The starting design was a 72-residue minibinder that laid its second and third helices against a mostly helical face of the target, an Hpt domain-containing protein from Alphaproteobacteria. All structures and binding effects described here were computed, not measured.

Target sequence: MPDKVIDFDHLEKYVAGDDALRDEILEIFTEQVDNLIQQFDVFQPDEGWKNTAHTLKGAARGVGAWNLGKLCEEAEKMVGPAPAKQEARATALVSLRHLARAAAEEANSLRMAEAG

Starting design: PLTPPRALRRFRRVRSGDLEPALKELILQARREMAGESEEARRAFIAQVVSDFRDVVRARDRNGGDPDPDAQ

Here is the predicted structure of the unmutated complex.
């Protein structure tokens, strides 16, 4: 069975059966993911890296994409004078891109499924 | 009491990483405060709040992810 990337029970707690609301929240999420993933740069200043990771973490937790949120939380810490910082960022970004795209694809799939 | 202008002001004040928690809280608040309203009225109100949220998200995408400098 494919793993679920988005915890739909969490999302349901505030959309409460309003399918149009759910679909719009998921659509906004996919737009955010696409934009934020393009903003990450292994060599960017710490503030930019941290802010981009923090923003994606919020977006992910908003739809219940917990694994993506956890990865963003780890990425958010890749700041400071660590000598392997850029290498850690490069490794994390591979995983971030993969999981963010999986979350966006699942969000789009849910919007197309009739949840009726 | 929650109104669409108040919800919009909240979105304009918070950092981009806090937008989704703010939206969730506002939806839950609307559901509690409008429990005596028709379902149609509540859904229309929430739809307006989400529309404003989306506008803020898109504006920040144009401004690099931080609050709109013209927000008040």
């Amino acid at each position: 069975m494919p793993d679920k990337v988005i915890d739909f029970d969490h999302l349901e707690k505030y959309v409460a059966g309003d399918d149009a609301l759910r679909d719009e929240i998921l659509e906004i999420f996919t737009e955010q993911v696409d934009n934020l993933i393009q903003q990450f740069d292994v060599f960017q200043p710490d503030e930019g890296w941290k802010n981009t990771a923090h923003t994606l973490k919020g977006a992910a937790r908003g739809v219940g994409a917990w694994n993506l949120g956890k990865l963003c939380e780890e990425a958010e810490k890749m700041v400071g004078p660590a000598p392997a910082k850029q290498e850690a960022r490069a490794t994390a970004l591979v995983s971030l891109r993969h999981l963010a795209r999986a979350a966006a694809e699942e969000a789009n799939s849910l919007r197309m499924a009739e949840a009726g | 009491p929650l109104t669409p202008p108040r919800a919009l002001r909240r979105f304009r004040r918070v950092r981009s990483g806090d937008l989704e928690p703010a939206l969730k809280e506002l939806i839950l608040q609307a559901r509690r405060e409008m429990a005596g309203e028709s379902e149609e009225a509540r859904r229309a109100f929430i739809a307006q709040v989400v529309s404003d949220f989306r506008d803020v998200v898109r504006a920040r995408d144009r401004n690099g992810g931080d609050p709109d400098p013209d927000a008040q």

On the binder's second helix, E20 lay against target G58 and A59, while K24, I27, L28 and R31 gathered around target Y14. On the third helix, I46, F53 and V57 rested on target L21, I28 and Q32, respectively. Binder R43, R54 and R58 formed salt bridges with acidic target residues, and D61 hydrogen-bonded to target N35.

The first candidate was E20W+V50K+V57Q. Binder E20 had hydrogen-bonded to target Q32, and the valines had touched target E24 and Q32. Modelled in complex with the target, the variant seemed a far weaker binder than the start, which stayed the running best. W20 reached target I25, I28, F29 and V63, K50 paired with target E27, and Q57 stayed on target Q32, but the salt bridge from R54 to target E24 disappeared. Making both valines polar may have outweighed the added contacts, although no substitution was isolated.

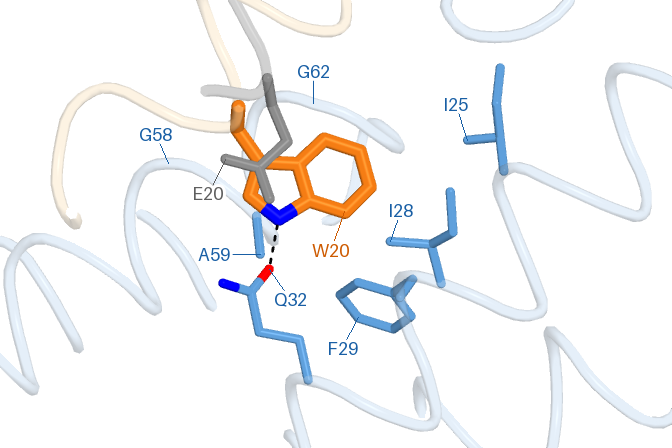
E20W is shown among target I25, I28, F29, Q32 and A59, with the old side chain gray, the new one orange and target residues blue. The close-ups each come from a single predicted structure, whose polar contacts are dashed; only those that persist from model to model count as bonds in the text.

E20L+I27A replaced the same glutamate and the binder isoleucine that lay on target Y14 and L21. Following these substitutions, predicted binding was greatly reduced. L20 touched target F29 and A59 but could not hydrogen-bond to target Q32, and A27 scarcely reached the isoleucine's partners. Either the missing bond or the thinner packing could have been responsible.

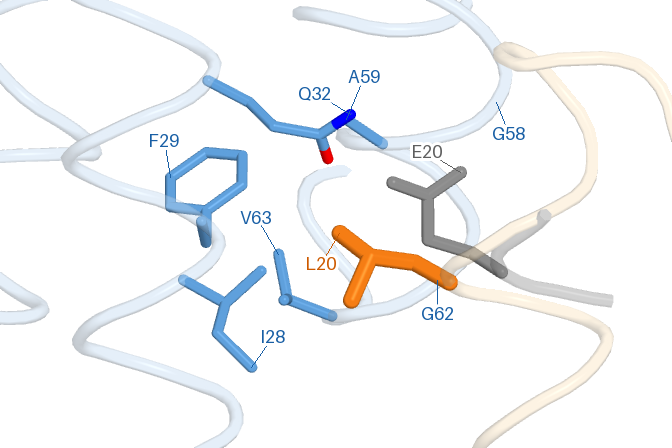
E20L is shown with target F29, Q32, G58 and A59.

K24F+D61L exchanged two charged binder residues: K24 had hydrogen-bonded to target H10 and leaned on Y14, and D61 had bonded to target N35. Placed in the starting design, the pair seemed favorable to predicted binding, and the candidate became the running best. F24 nestled among target L11, Y14, I25 and G62, while L61 met target Q32, N35 and L36. Burying more nonpolar surface probably repaid the lost hydrogen bonds, though the credit could not be divided.

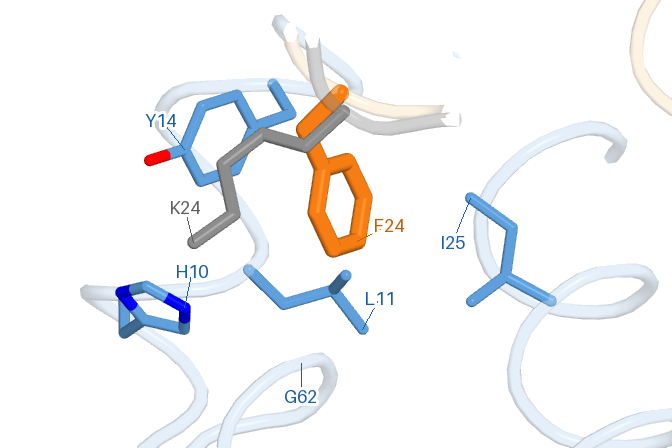
K24F is shown with target H10, L11, Y14, I25 and G62.

F24L+L61R revisited both positions, replacing the ring beside target L11 and I25 and the leucine beside target L36. Set against the running best, the variant was about equal in computed binding and was not carried forward. L24 kept only target Y14 and G62, R61 hydrogen-bonded to target N35, and binder R54 regained a salt bridge with target E31. These polar contacts, or the added positive charge near an acidic surface, may have offset the reduced packing.

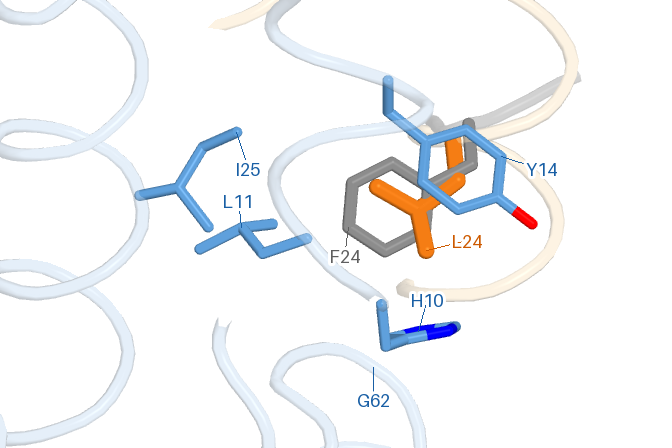
F24L is shown with target L11, Y14, I25 and G62.

S16T+G17N+R31V altered both ends of the binder's second helix. S16 had rested on target T55, G17 had grazed target H54, T55 and G58, and R31 had hydrogen-bonded to the backbone of target Y14. In the model, the substitutions appeared to leave the design far worse at binding. The binder shifted, none of the new residues held a steady contact, and E20 lost its bond to target Q32. Losing the arginine's anchor and crowding the glycine's position were both plausible causes.

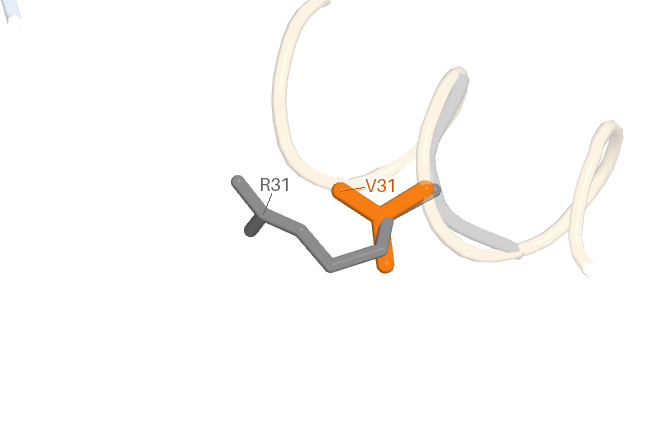
R31V is shown with the old binder laid onto the new pose and no target residue near enough to draw.

In L28E+R43K+L61D, the outgoing L28 had touched target Y14, R43 had formed a salt bridge with target D18, and L61 had covered target Q32, N35 and L36. The modelled variant was seemingly a weaker binder than the running best. E28 still touched target Y14, K43 hardly reached target D18, and D61 held only target N35. Trading leucines for acids likely cost nonpolar contact while adding negative charge against an already acidic face.

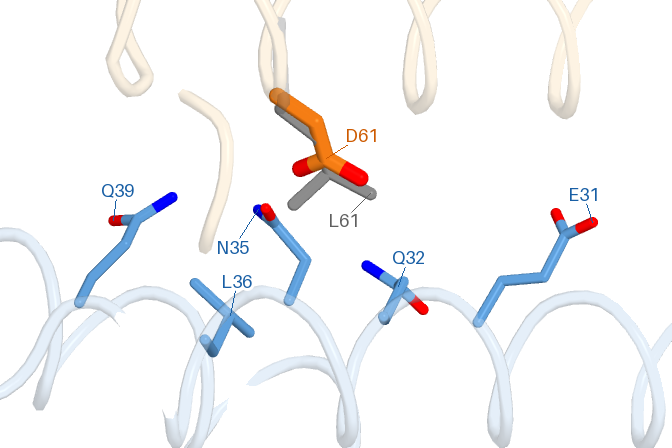
L61D is shown with target E31, Q32, N35 and L36.

V57S+L61Q changed the binder valine on target I28 and Q32 and the leucine a turn away, which reached target L36. Following the change, computed binding was reduced. S57 hydrogen-bonded to target Q32, and Q61 to target N35 and, through a backbone bond, Q39. Neither retained its predecessor's contact with target I28 or L36. Polar groups must give up water to make such bonds, which may explain why they did not compensate.

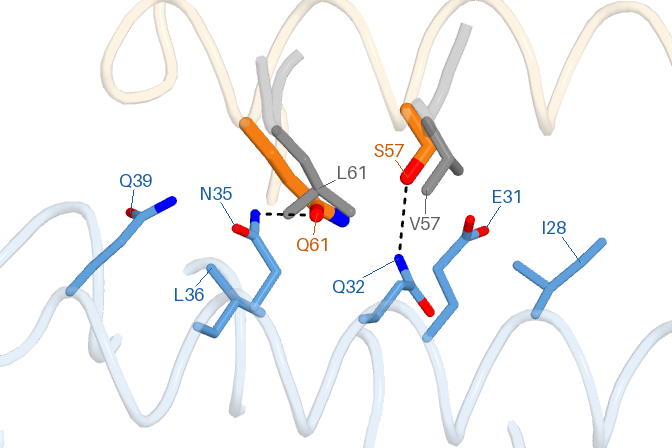
L61Q and V57S are shown with target I28, Q32, N35, L36 and Q39.

F53P+R58A+L61K fell within the binder's third helix, where F53 had rested on target I28, R58 had paired with target E31, and L61 had lain around target N35. In the running best, the combination seemed highly unfavorable to predicted binding. The binder could not be placed reliably, so no new contacts could be read. Proline lacks the backbone hydrogen that a helix needs and may have distorted this one, with the removal of the salt bridge possibly adding to the damage.

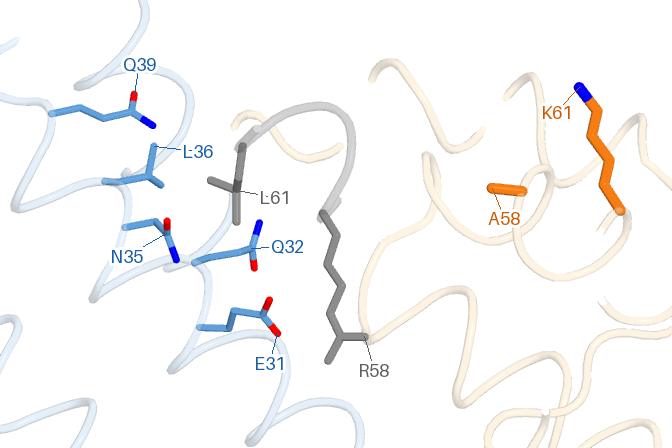
L61K and R58A are shown near target E31, Q32, N35 and L36, with the variant laid onto the earlier design's pose.

P5A+E20W+R43E touched all three binder helices. P5 had made no lasting contact, E20 had bonded to target Q32 over G58, A59 and G62, and R43 had paired with target D18. Set against the running best, the variant was superior in predicted binding and took its place. W20 kept a hydrogen bond to target Q32 while spreading across I25, I28, F29, G58, A59 and V63. A5 stayed off the interface, and E43 put a like charge near target D18.

The tryptophan was the likeliest source of the gain, since its ring can cover nonpolar surface and still donate a hydrogen bond. It was not tested alone, but this result suggested that its companions had caused the first candidate's loss.

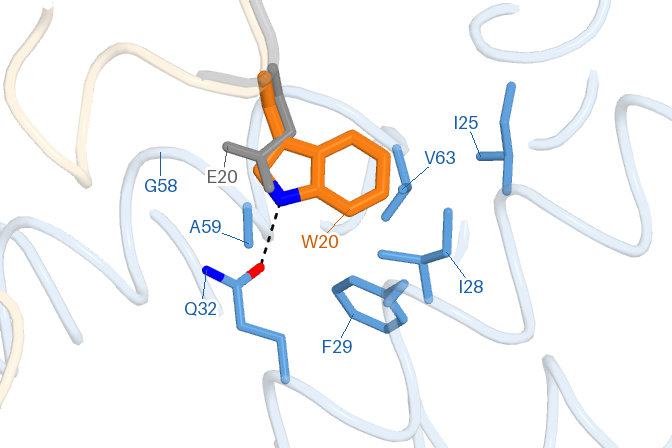
E20W is shown with target I25, I28, F29, Q32, A59 and V63.

R15P+A47S+A59I replaced a binder loop arginine that touched target H54 and two alanines with no regular partner. In the model, the design appeared no better or worse at binding, and the running best stood. None of the new residues engaged the target, suggesting that the contact with target H54 contributed little.

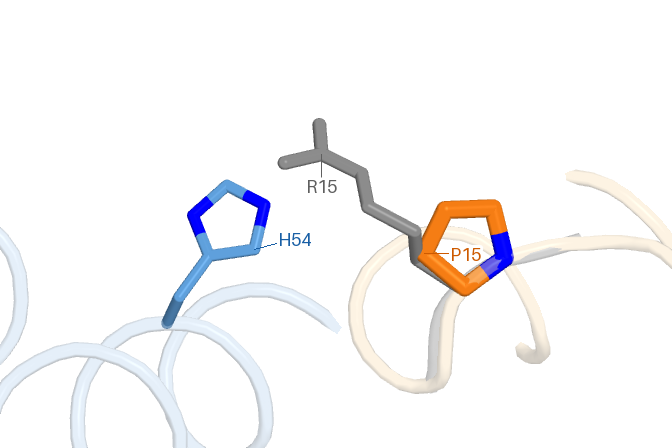
R15P is shown with target H54.

I46F+V57N changed the binder isoleucine on target L21 and the valine on target I28 and Q32. Modelled with the target, this candidate seemed a weaker binder. F46 stayed on target L21, whereas N57 hydrogen-bonded to target Q32 and let go of I28. That resembled the earlier serine substitution and made position 57 the likelier cause.

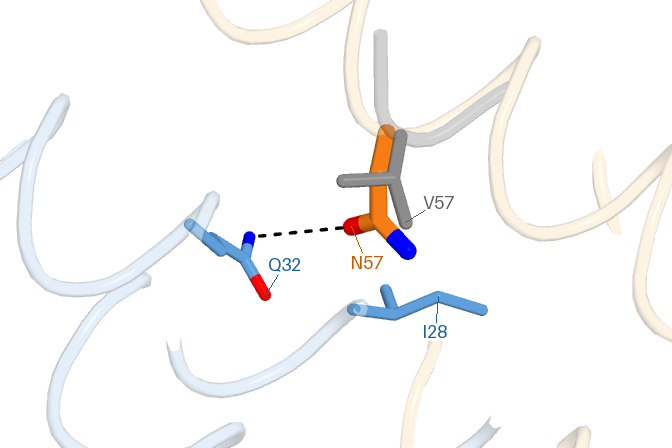
V57N is shown with target I28 and Q32.

V57L+L61Y enlarged two binder side chains that together had spanned target I28, Q32, N35 and L36. After these substitutions, predicted binding fell. L57 touched only target Q32, and Y61 lay on target N35 and Q39, away from L36. The larger residues apparently fitted this stretch less well, so shape seemed to matter along with nonpolar character.

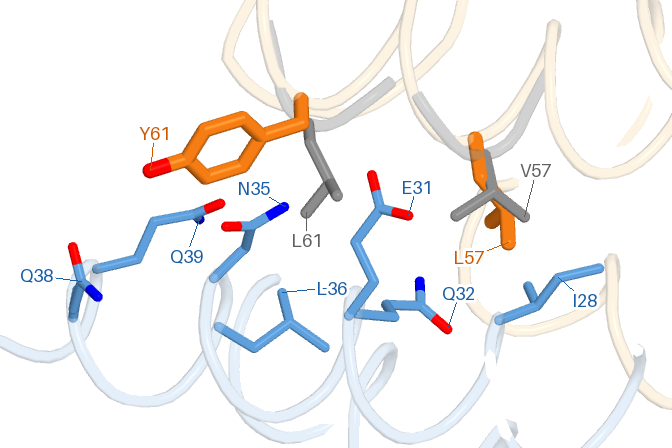
L61Y and V57L are shown with target I28, Q32, N35, L36 and Q39.

R58Y+L61E replaced the binder arginine paired with target E31 and the leucine that reached target L36. Introduced into the running best, the pair seemed unfavorable to computed binding. Y58 made a hydrogen bond to target E31 in place of the salt bridge, and E61 kept target Q32 and N35 but not L36. Removing a positive charge and adding a negative one probably suited this acidic helix poorly.

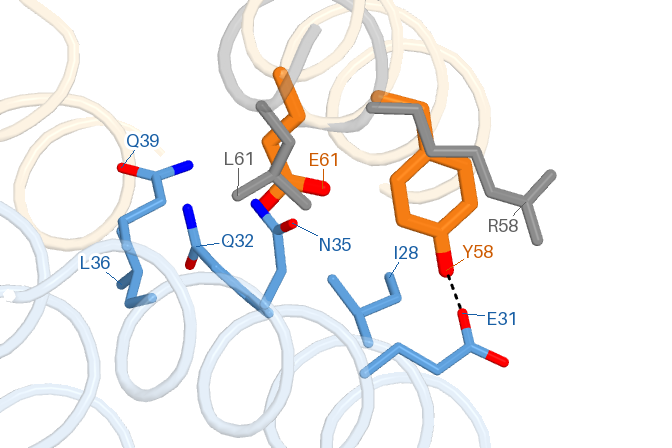
L61E and R58Y are shown with target E31, Q32, N35 and L36.

In R15Q+D18N+V57F, binder R15 had touched target H54, the binder's own D18 had no stable partner, and V57 had sat on target I28 and Q32. Compared with the running best, the variant's modelled binding was inferior. Q15 left target H54, which N18 only brushed. F57 reached target L36 and T55 but lost I28, and binder L61 came off target Q32. The ring may have been too bulky to share the site with that leucine.

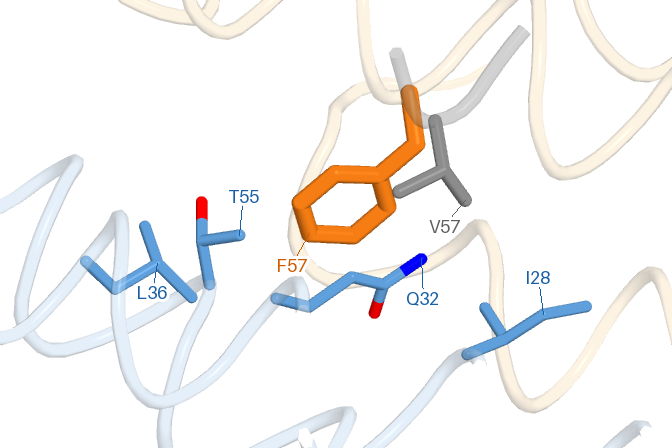
V57F is shown with target I28, Q32, L36 and T55.

W20E+F24N+L61E exchanged the binder rings that shared target I25, along with the leucine on target Q32, N35 and L36. In the model, this appeared to leave the design much worse at binding. E20 bonded to target Q32 and N24 to the backbone of target G62, while E61 touched only target N35. These positions no longer covered target L11, I25, F29, L36 or V63, and that loss of nonpolar burial was the probable reason.

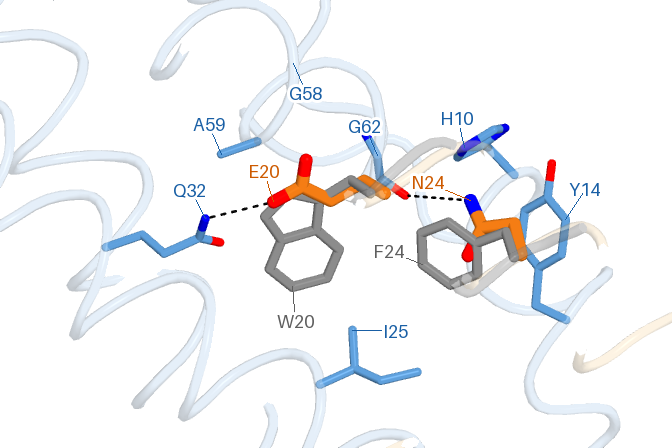
W20E and F24N are shown with target Y14, I25, Q32, A59 and G62.

R15N+R54K+L61Q altered the binder's contacts with target H54 and L36, as well as R54, which had bridged target E24 and E27. The variant, modelled in the complex, was seemingly a weaker binder. N15 held no contact, K54 kept the salt bridge to target E27 but not E24, and Q61 met only target N35. Since position 15 had tolerated change, the other two substitutions were the more likely causes.

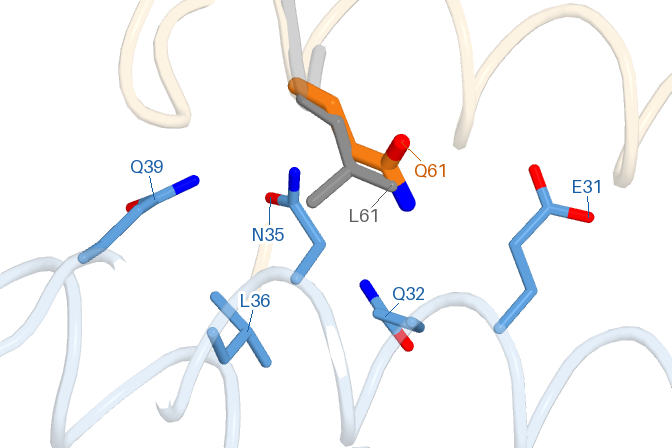
L61Q is shown with target Q32, N35, L36 and Q39.

R31P+F53A replaced the binder arginine bonded to the backbone of target Y14 and V15 and the phenylalanine on target I28. Following these substitutions, predicted binding was sharply reduced. P31 made no persistent contact, A53 only skimmed target I28, and binder L61 slipped off target Q32 and L36. Both helices had probably lost a support, and proline may also have strained the second.

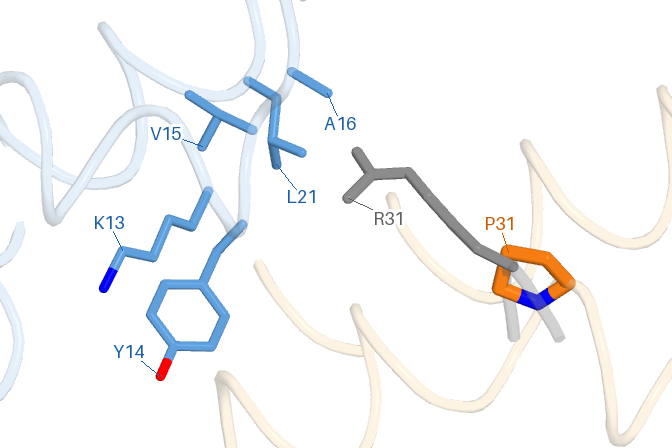
R31P is shown with target K13, Y14, V15, A16 and L21.

R15P+L28V+I46F changed binder residues that had touched target H54, Y14 and L21, respectively. Placed in the running best, the set seemed inconsequential for computed binding and was not kept. P15 lost its contact, while V28 and F46 held their predecessors' partners. Both sites apparently accepted another nonpolar residue, which strengthened the case that V57N had caused the loss in I46F+V57N.

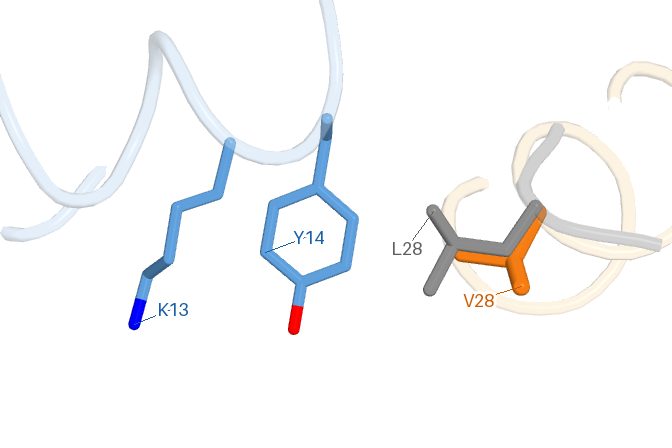
L28V is shown with target K13 and Y14.

The best design overall was P5A+E20W+K24F+R43E+D61L. It was predicted to bind far better than the start, with a confidently modelled interface.

Final design: PLTPARALRRFRRVRSGDLWPALFELILQARREMAGESEEAREAFIAQVVSDFRDVVRARLRNGGDPDPDAQ

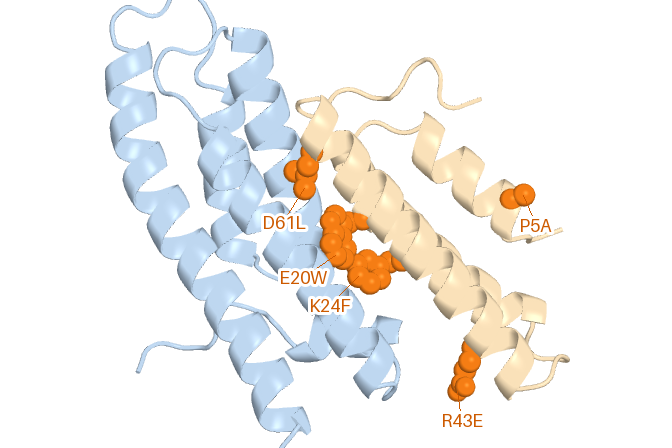
The whole final complex is shown with the target pale blue, the binder pale orange and the side chains that differ from the start as orange spheres.

The predictions favored a binder that covered the target's nonpolar surface around I25, F29 and V63. Tryptophan at binder position 20 did so while keeping a hydrogen bond to target Q32, and phenylalanine at 24 extended the cover toward target L11 and Y14. On the third helix, they favored F53, a compact valine at 57 and leucine at 61, although leucine at 24 with arginine at 61 did about as well in an earlier background. Binder arginines at 31, 54 and 58 appeared worth keeping, the first for the target backbone at Y14 and V15, the others for target E24, E27 and E31.

Binder position 15 seemed permissive, and 28 and 46 accepted other nonpolar residues. A5 and E43 were carried along without evidence that either helped. The predictions disfavored candidates with polar or larger residues at binder position 57, acids or glutamine at 61, small polar replacements for the rings at 20 and 24, or proline in either contacting helix. Because every candidate combined substitutions, each of these single-position preferences remained an inference.